User: How does a nanobody get a grip on a site made of exposed strands, a polar loop and a charged helix? The target is PTB domain-containing engulfment adapter protein 1-like, from lamiids, possibly just one domain of it.

Target sequence: MISSCVLGNAAKSIVGTRRDEVYVAAVPLRATKGPAQLLMSTAYSFNLWDLQHFMVIINPNSSSLPSQALVYDFQPQDPESIAVAVAALSGRNVPGVVRMRTLKKLPTRKCWFAGYSKSDAIDAANKFNKGWETDLRIKHHDCRNYANGLVEYLTGTKAVLEHLRSSSVGKN

Starting nanobody sequence: EVQLVESGGGLVQAGGSLGLSCSASGLTEEFVLTGWYRQAPGKQREFVARILSGGDTSYADTVKGRFTISRDNAKNTVYLQMNSLKPEDTAVYYCSSYDSNGKEYWGQGTLVTVSS

In silico complex, binder last:
């Protein structure tokens, strides 16, 4: 169980300054049905960290309670295509997309507090996205690069995923 | 093709009220968020209010307690109720929305003038 996702509420007391919270979350990388799923499942079997899809979660300083969180991630535009999967695993650029969605509550697993935003996190994230190259290239410009880049842009924290991978550093 | 159209702007005396609407057409999916922004002459565009798809709202400090953002999903319309208007609220008001693919949409804006 990862308790770091709920730590920020205590720091948001009305006595102190309230700021938007930034989290990183991970889910297992899963291909869609069919041949692309088979390729990704095979790769998934060998690696716990390198086969994770990383997302950035903003928990805004909302006027309403309970508040929603906003999720941003970067993924292939057509993740179910075998041709896309083959191209991506061959090291080629494939079309990518930054996705946005809301959540009613923070995930209880594989979710880590990354810091407070310096400014309005939603406006900042959307500005970051406008400059983000959408051609995706595994290892060079993928969901991990996006998560690191966006967290740094929002919080100033560099290489957040590397800190989380070593585990002892990511707690403060 | 997705289009946003603002309406409801006009001239109002200080202390008055005005309601703005942002109507969306051509949608293939629900917006993840919609916000109101405003730009006064000679100034940078600034955030006013935001509503997320689940209903959460947030406001700029300069408008808290005076402005209310709301949404009617049946009409694909987001509203901004502006009360206790001040001359400093004079601006062109824009709505902006994002879909789940991070694509940004803007309306053309509606002018609000608050006279003293």
């Amino acid at each position: 169980m990862i308790s770091s996702c709920v730590l920020g509420n205590a720091a948001k007391s009305i006595v102190g300054t309230r700021r938007d919270e930034v989290y990183v979350a991970a889910v297992p990388l899963r291909a869609t049905k069919g041949p692309a799923q088979l390729l990704m499942s095979t790769a998934y079997s060998f690696n716990l960290w390198d086969l994770q899809h990383f997302m950035v979660i903003i928990n805004p300083n909302s006027s309403s309670l309970p508040s929603q969180a906003l999720v941003y991630d970067f993924q292939p535009q057509d993740p179910e295509s075998i041709a896309v999967a083959v191209a991506a695993l061959s090291g080629r650029n494939v079309p990518g997309v930054v996705r946005m969605r809301t959540l009613k509550k923070l995930p209880t697993r594989k979710c880590w507090f990354a810091g407070y935003s310096k400014s309005d996190a939603i406006d900042a994230a959307n500005k970051f996205n406008k400059g983000w190259e959408t051609d995706l290239r595994i290892k060079h410009h993928d969901c991990r690069n996006y998560a690191n880049g966006l967290v740094e842009y929002l919080t100033g924290t560099k290489a957040v995923l590397e800190h989380l991978r070593s585990s002892s550093v990511g707690k403060n | 093709e997705v289009q946003l159209v603002e309406s409801g702007g006009g001239l109002v005396q200080a202390g008055g009220s005005l309601g703005l609407s942002c109507s969306a057409s051509g949608l293939t999916e629900e917006f993840v968020l919609t916000g109101w922004y405003r730009q006064a002459p000679g100034k940078q565009r600034e955030f006013v209010a935001r509503i997320l798809s689940g209903g959460d709202t947030s406001y700029a400090d300069t408008v808290k307690g005076r402005f209310t953002i709301s949404r009617d999903n049946a009409k694909n319309t987001v509203y901004l109720q502006m009360n206790s208007l001040k001359p400093e609220d004079t601006a062109v008001y824009y709505c902006s929305s994002y879909d789940s693919n991070g694509k940004e949409y803007w309306g053309q804006g509606t002018l609000v003038t608050v006279s003293s």

Expert: It has to replace the water around polar groups with well-aligned partners while covering the greasy patches between them. Here the binder's CDR2 meets the target's Ser62 to Gln68 loop, CDR1 and CDR3 meet the strand around target Met100, and scattered polar side chains reach the helix carrying target Asp123 and Lys130. Numbering is sequential along each chain, with no antibody scheme. Every structure and outcome here is computed, and none rests on measurement.

User: In the binder's CDR2, Tyr59 rests against target Ser63. What's the predicted effect of Tyr59His on binding?

Expert: Neutral. Histidine only grazes target Ser63, which suggests that the larger ring's contact is worth little. The starting design remains the running best.

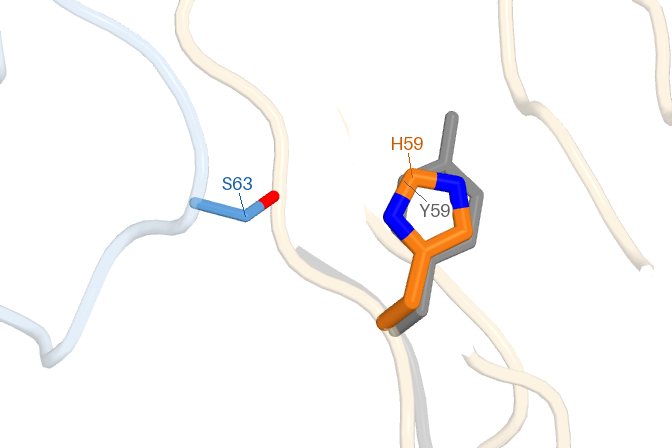
Tyr59His beside target Ser63, with the old side chain gray, the new one orange and target residues blue. Throughout, dashed lines are the polar contacts of just the one model drawn; some don't hold up in repeat predictions, and the text doesn't count them.

User: Binder Leu52, also in CDR2, leans on target Gln68. What's your best estimate: does Leu52Val strengthen, weaken or preserve binding?

Expert: Weakens it greatly, by this estimate. Valine still reaches target Gln68, but the backbones of binder Gly55 and Asp56 lose hydrogen bonds to that residue, and binder Ser53 loses its bond to target Thr102. The shorter, beta-branched side chain may fail to hold the loop in place. Leucine stays.

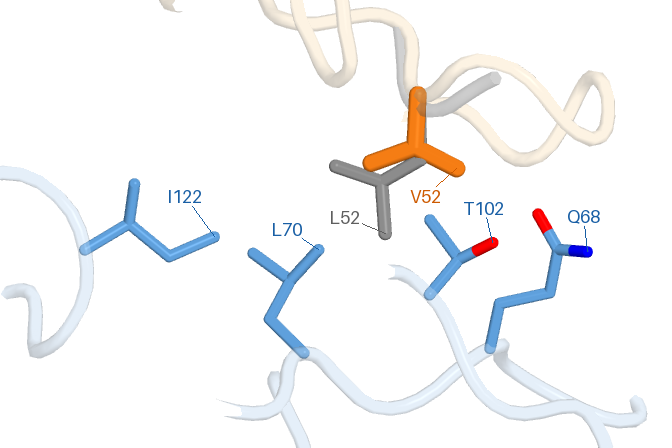
Leu52Val with target Gln68, Leu70, Thr102 and Ile122.

User: What happens to binding if that same leucine against target Gln68 turns polar, in the Leu52Asn mutant?

Expert: It likely drops sharply, so the swap is discarded. Asparagine lies against target Thr102 instead. The same Gly55 and Asp56 backbone bonds disappear, and binder Tyr59 leaves target Ser63. Taken with valine, this suggests the loop needs both leucine's shape and its nonpolar character.

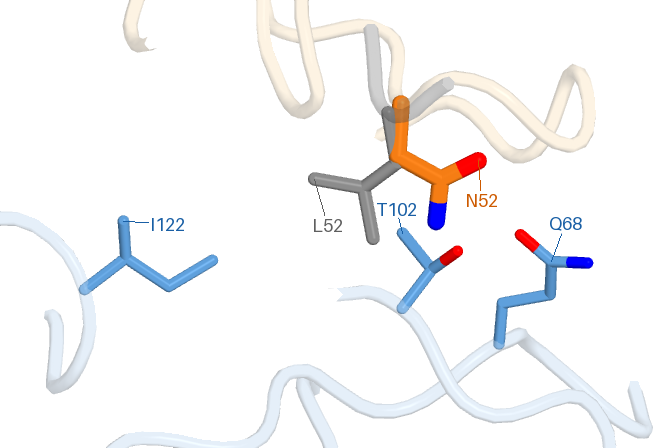
Leu52Asn with target Gln68, Thr102 and Ile122.

User: Binder Tyr98, in CDR3, lies against target Met100 and Asn126. Is Tyr98Pro better, worse or the same as the running best?

Expert: Far worse, in the prediction, and tyrosine stays. The mutant has no reliable placement on the target, so its contacts can't be read. Proline lacks a backbone NH and restricts the chain, which could distort the base of CDR3.

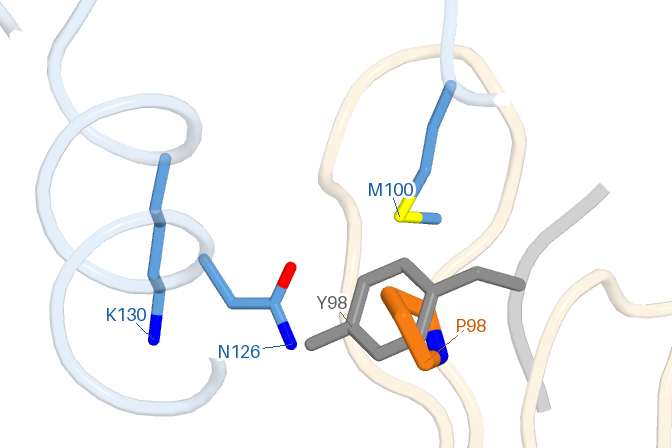
Tyr98Pro with target Met100, Asn126 and Lys130.

User: Binder Val32 in CDR1 touches target Met100 and Arg101. Binder Asp56 contacts target Ser67 and hydrogen-bonds with Gln68, binder Tyr59 meets target Ser63, and binder Asn101 touches target Val97 and bonds to Arg99. What's the effect of Val32Ile+Asp56Glu+Tyr59Asp+Asn101Arg?

Expert: Negative, as modelled, and none is kept. Ile32 preserves its contacts and Glu56 adds a hydrogen bond to target Ser62, but Asp59 finds no lasting partner and Arg101 of the binder only skims the target, losing the bond to Arg99. Binder Thr57 also loses its backbone bond to target Ser63, and binder Tyr37 no longer presses on target Asp123. Putting arginine near arginine may be unfavorable, but no single swap can be blamed.

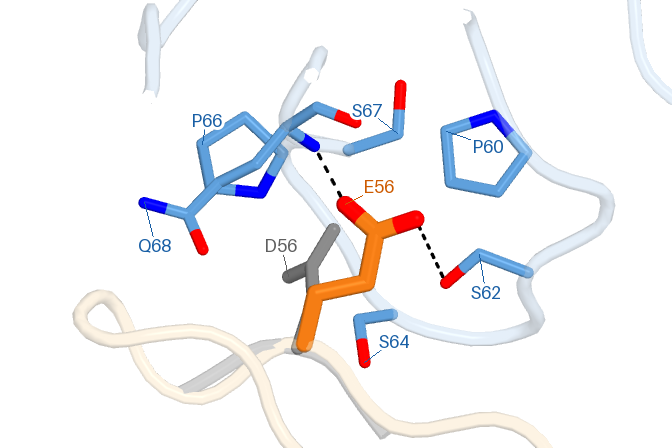
Asp56Glu with the target loop around Ser62, Ser64, Ser67 and Gln68.

User: Binder Ser100 in CDR3 pairs backbone to backbone with target Met100. Would you estimate that Ser100Gln strengthens, weakens or preserves binding?

Expert: Preserves it, by this estimate. The hydrogen bond survives, presumably because it uses only main-chain atoms, and glutamine adds no contact. Serine is retained.

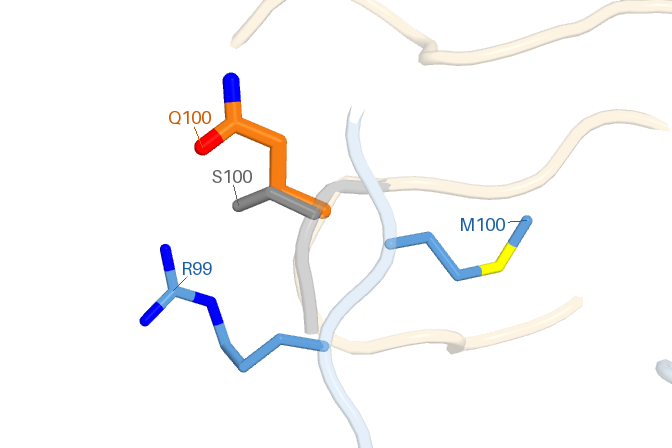
Ser100Gln with target Arg99 and Met100.

User: Back to binder Tyr98 and its contacts with target Met100 and Asn126. What happens to binding in Tyr98Arg?

Expert: It likely stays put. Arginine gives up target Met100, keeps Asn126 and forms a salt bridge with Asp123. Elsewhere, binder Leu52 reaches target Leu70 and binder Glu104 bonds to target Asn126, while binder Tyr59 slips off target Ser63. Gains and losses seem to cancel, so the ring looks replaceable, though the running best keeps it.

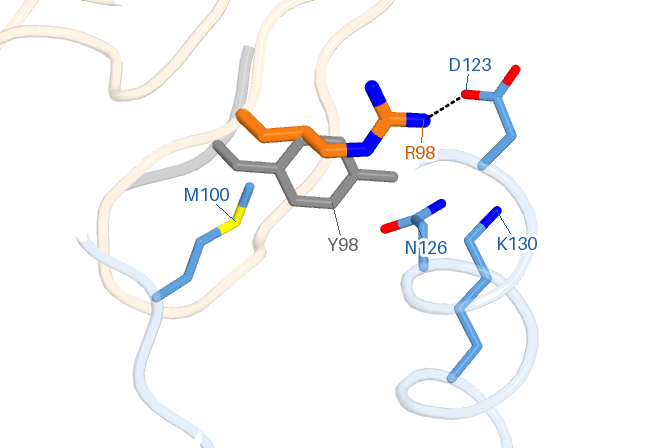
Tyr98Arg with target Met100, Asp123, Asn126 and Lys130.

User: Binder Leu33 touches target Met100, binder Leu52 and the Gly54 backbone engage target Gln68, and binder Glu104 forms a salt bridge with target Lys130. Is Leu33Pro+Leu52Arg+Gly54Phe+Glu104Asp better, worse or the same?

Expert: Far worse, by prediction, with no trustworthy complex, and the set is dropped. Losing Leu52 is a suspect, given the single swaps there. Proline in CDR1 or a bulky ring in place of the CDR2 glycine could also disturb the backbone.

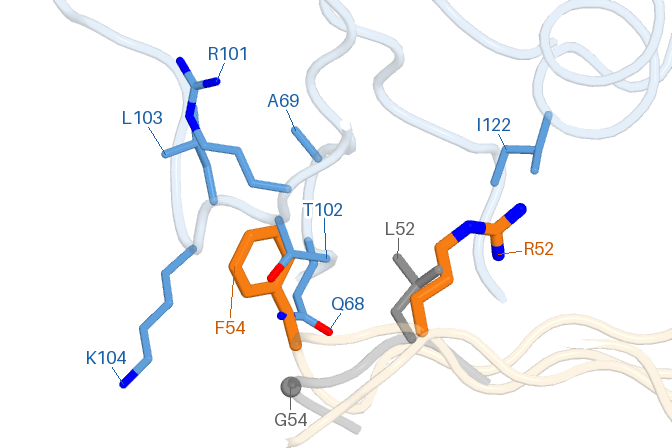
Leu52Arg and Gly54Phe laid onto the earlier design's pose, near target Gln68, Thr102 and Ile122.

User: Binder Tyr59 still rests on target Ser63. What's the effect of removing its hydroxyl with Tyr59Phe?

Expert: Neutral, as computed. Phenylalanine keeps the contact, so the hydroxyl appears dispensable. The running best is unchanged.

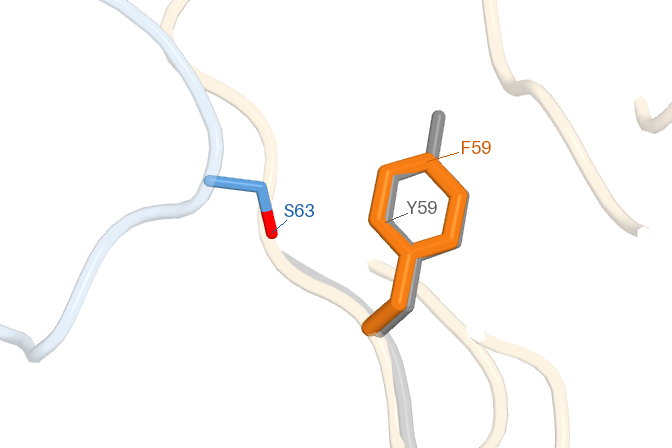
Tyr59Phe beside target Ser63.

User: Binder Gly102 in CDR3 only brushes target Val98 and Met100. Does Gly102Thr strengthen, weaken or preserve binding?

Expert: Strengthens it, by this estimate, and the mutant becomes the running best. Threonine nestles against target Tyr72, Val98, Arg99 and Met100, and hydrogen-bonds to the Val98 backbone. It probably fills space that glycine leaves empty. Its methyl group suits nonpolar neighbors, while its hydroxyl suits the exposed edge of a strand.

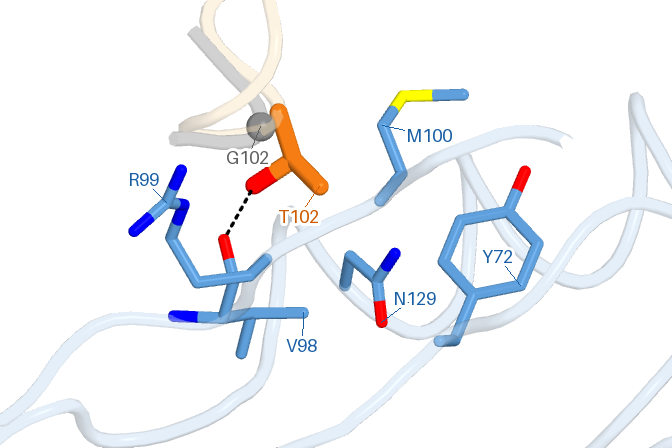
Gly102Thr with target Tyr72, Val98, Arg99 and Met100.

User: The backbone of binder Ser100 now bonds to target Arg99 as well as Met100. What happens to binding in Ser100Leu?

Expert: It likely goes down, so serine stays. Those bonds persist, and the contacts don't explain the loss. Since glutamine was tolerated in the earlier design, size alone seems an unlikely cause. Leucine may simply be a greasy group with nothing to bury it.

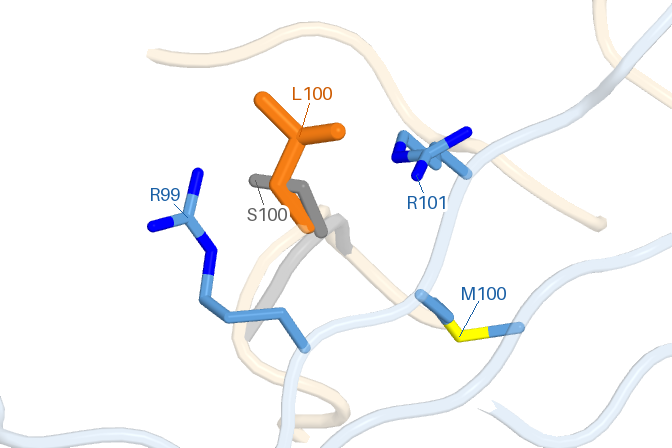
Ser100Leu with target Arg99, Met100 and Arg101.

User: In the running best, binder Gly55 makes only faint contact with target Ser64 and Gln68. Is Gly55Thr better, worse or the same?

Expert: About the same, in the prediction. The new residue's backbone bonds to target Gln68, while binder Leu52 loses touch with target Thr102. The threonine side chain seems to offer nothing here, and glycine stays.

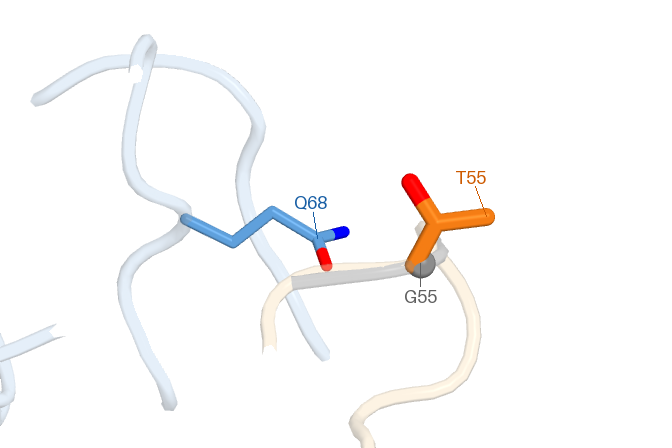
Gly55Thr beside target Gln68.

User: Binder Glu104 in CDR3 has that salt bridge with target Lys130. What's the effect of Glu104Met?

Expert: Neutral, as modelled, and it isn't adopted. Methionine hardly reaches the lysine, while binder Leu52 picks up target Leu70. The bridge may be worth little, as is common when water competes for both charges.

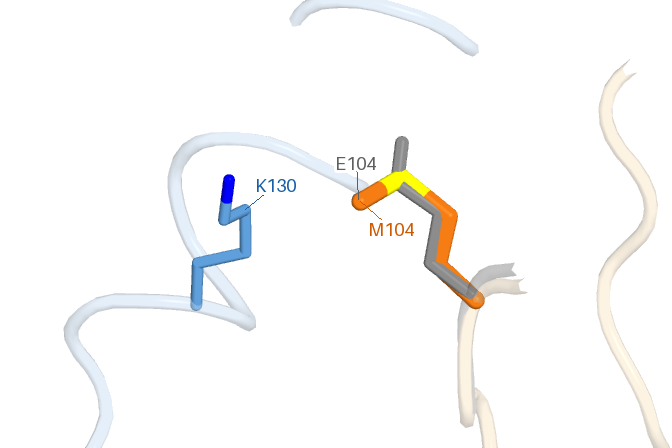
Glu104Met beside target Lys130.

User: Binder Arg50 in CDR2 forms salt bridges with target Asp120 and Asp123 and lies against Ile122. Binder Gly54 bonds to target Gln68, binder Tyr59 touches target Ser63, and binder Thr102 sits on the strand at target Val98. What's your estimate for Arg50Ser+Gly54Ala+Tyr59Arg+Thr102Asn?

Expert: It weakens binding greatly, by this estimate, and no dependable pose emerges. Serine cannot replace arginine's charge or reach, and asparagine lacks threonine's methyl group. Either could matter, as could the other swaps, and all are discarded.

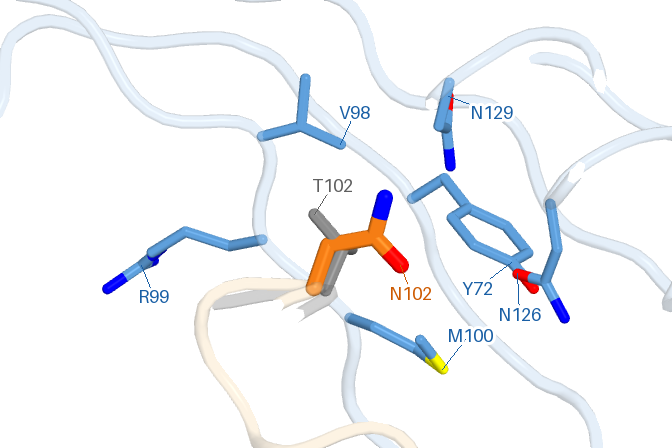
Thr102Asn with target Tyr72, Val98, Arg99 and Met100.

User: Binder Val32 touches target Met100 and Arg101, and binder Leu52 touches target Gln68 and Thr102. Through their backbones, binder Thr57 bonds to target Ser63 and Ser64, and binder Ser100 to target Arg99 and Met100. What happens in Val32Leu+Leu52Asn+Thr57Glu+Ser100Leu?

Expert: Binding likely falls steeply, and the binder can't be placed with confidence. Leu52Asn and Ser100Leu each hurt alone, which may be explanation enough, so little can be said about the other swaps. The running best stands.

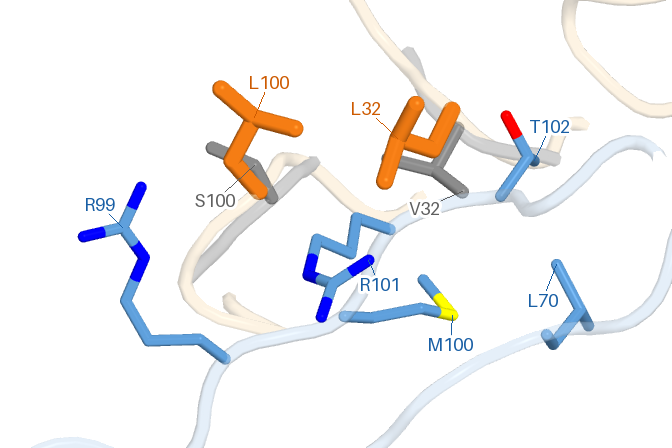
Val32Leu and Ser100Leu with target Leu70, Arg99, Met100 and Arg101.

User: Binder Ser53 in CDR2 now just grazes target Gln68 and Thr102. Is Ser53Tyr better, worse or the same as the running best?

Expert: Better, by prediction, and it becomes the running best. Tyrosine makes only glancing contact with target Thr102, so the contacts don't account for the gain.

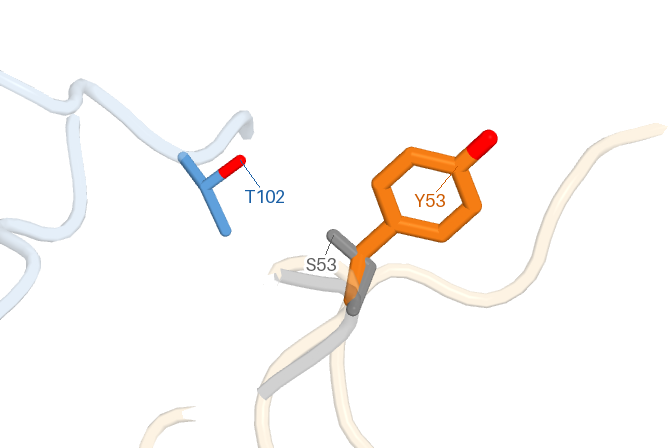
Ser53Tyr beside target Thr102.

User: Binder Leu33 rests on target Met100, while binder Tyr53 and Tyr59 skim target Thr102 and Ser63 respectively. Binder Asp56 bonds to target Ser62, Ser64 and Gln68 and touches Ser67. What's the effect of Leu33Ile+Tyr53Ser+Asp56Ser+Tyr59His?

Expert: Positive, as computed, and all are carried forward. Ile33 touches target Leu70 as well as Met100, and binder Leu52 also reaches Leu70, though binder Tyr98 leaves Met100. Ser56 keeps bonds to target Ser62 and Gln68 but gives up Ser64 and Ser67. His59 hydrogen-bonds to target Ser63, and the restored Ser53 remains a faint contact. Better coverage of Leu70 and a better fit to the polar loop are plausible reasons, but no swap earns the credit alone. Tyr59His by itself was neutral earlier.

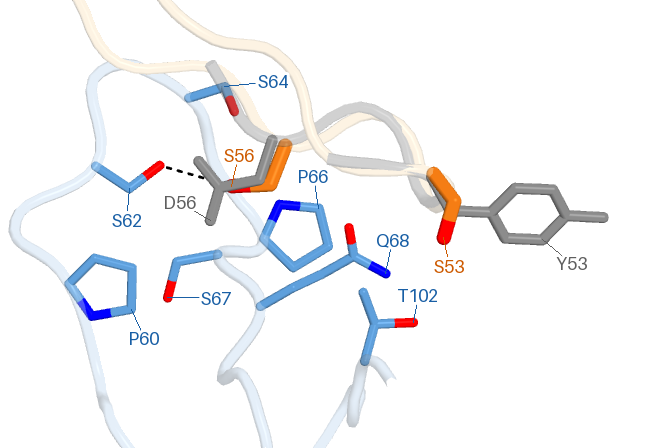
Asp56Ser and Tyr53Ser with target Ser62, Ser64, Gln68 and Thr102.

User: Which design comes out best overall?

Expert: That mutant, which differs from the start by Leu33Ile+Asp56Ser+Tyr59His+Gly102Thr. It is predicted to bind far better than the starting design, with a confidently modelled interface.

Final nanobody sequence: EVQLVESGGGLVQAGGSLGLSCSASGLTEEFVITGWYRQAPGKQREFVARILSGGSTSHADTVKGRFTISRDNAKNTVYLQMNSLKPEDTAVYYCSSYDSNTKEYWGQGTLVTVSS

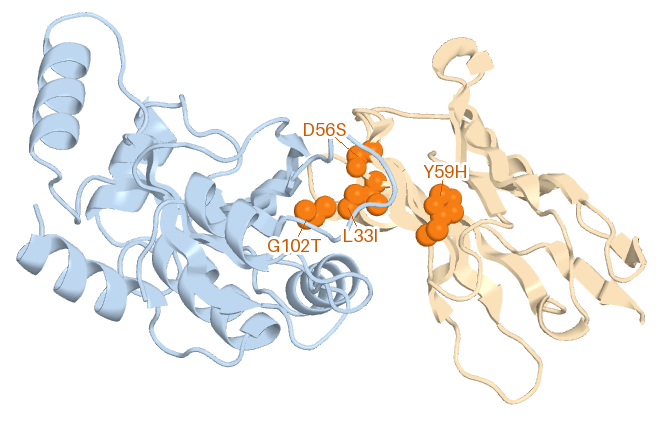
The final complex, with the target pale blue, the binder pale orange and side chains that differ from the start as orange spheres.

User: So what does this target want from a binder?

Expert: The predictions favor leucine at binder position 52, against target Gln68, Leu70 and Thr102, where it appears to support CDR2's backbone bonds to the target loop. They favor threonine at binder 102, offering both nonpolar contact and a hydrogen bond at target Val98. The best design also covers target Met100 with aliphatic residues at binder 32 and 33, bonds to the serine-rich loop through polar residues at 56 to 59, and meets target Asp123 with Arg50 and Tyr37. Its Gly54 bonds to target Gln68 and its Asn101 to target Arg99. None of these latter choices is tested in isolation, apart from position 59.

Binder positions 53, 55, 59 and 104 look more forgiving, 98 accepts tyrosine or arginine, and 100 suits a polar side chain while its backbone pairs with the target strand. The predictions argue against shortening Leu52 or making it polar, against proline at 98, and against leucine at 100.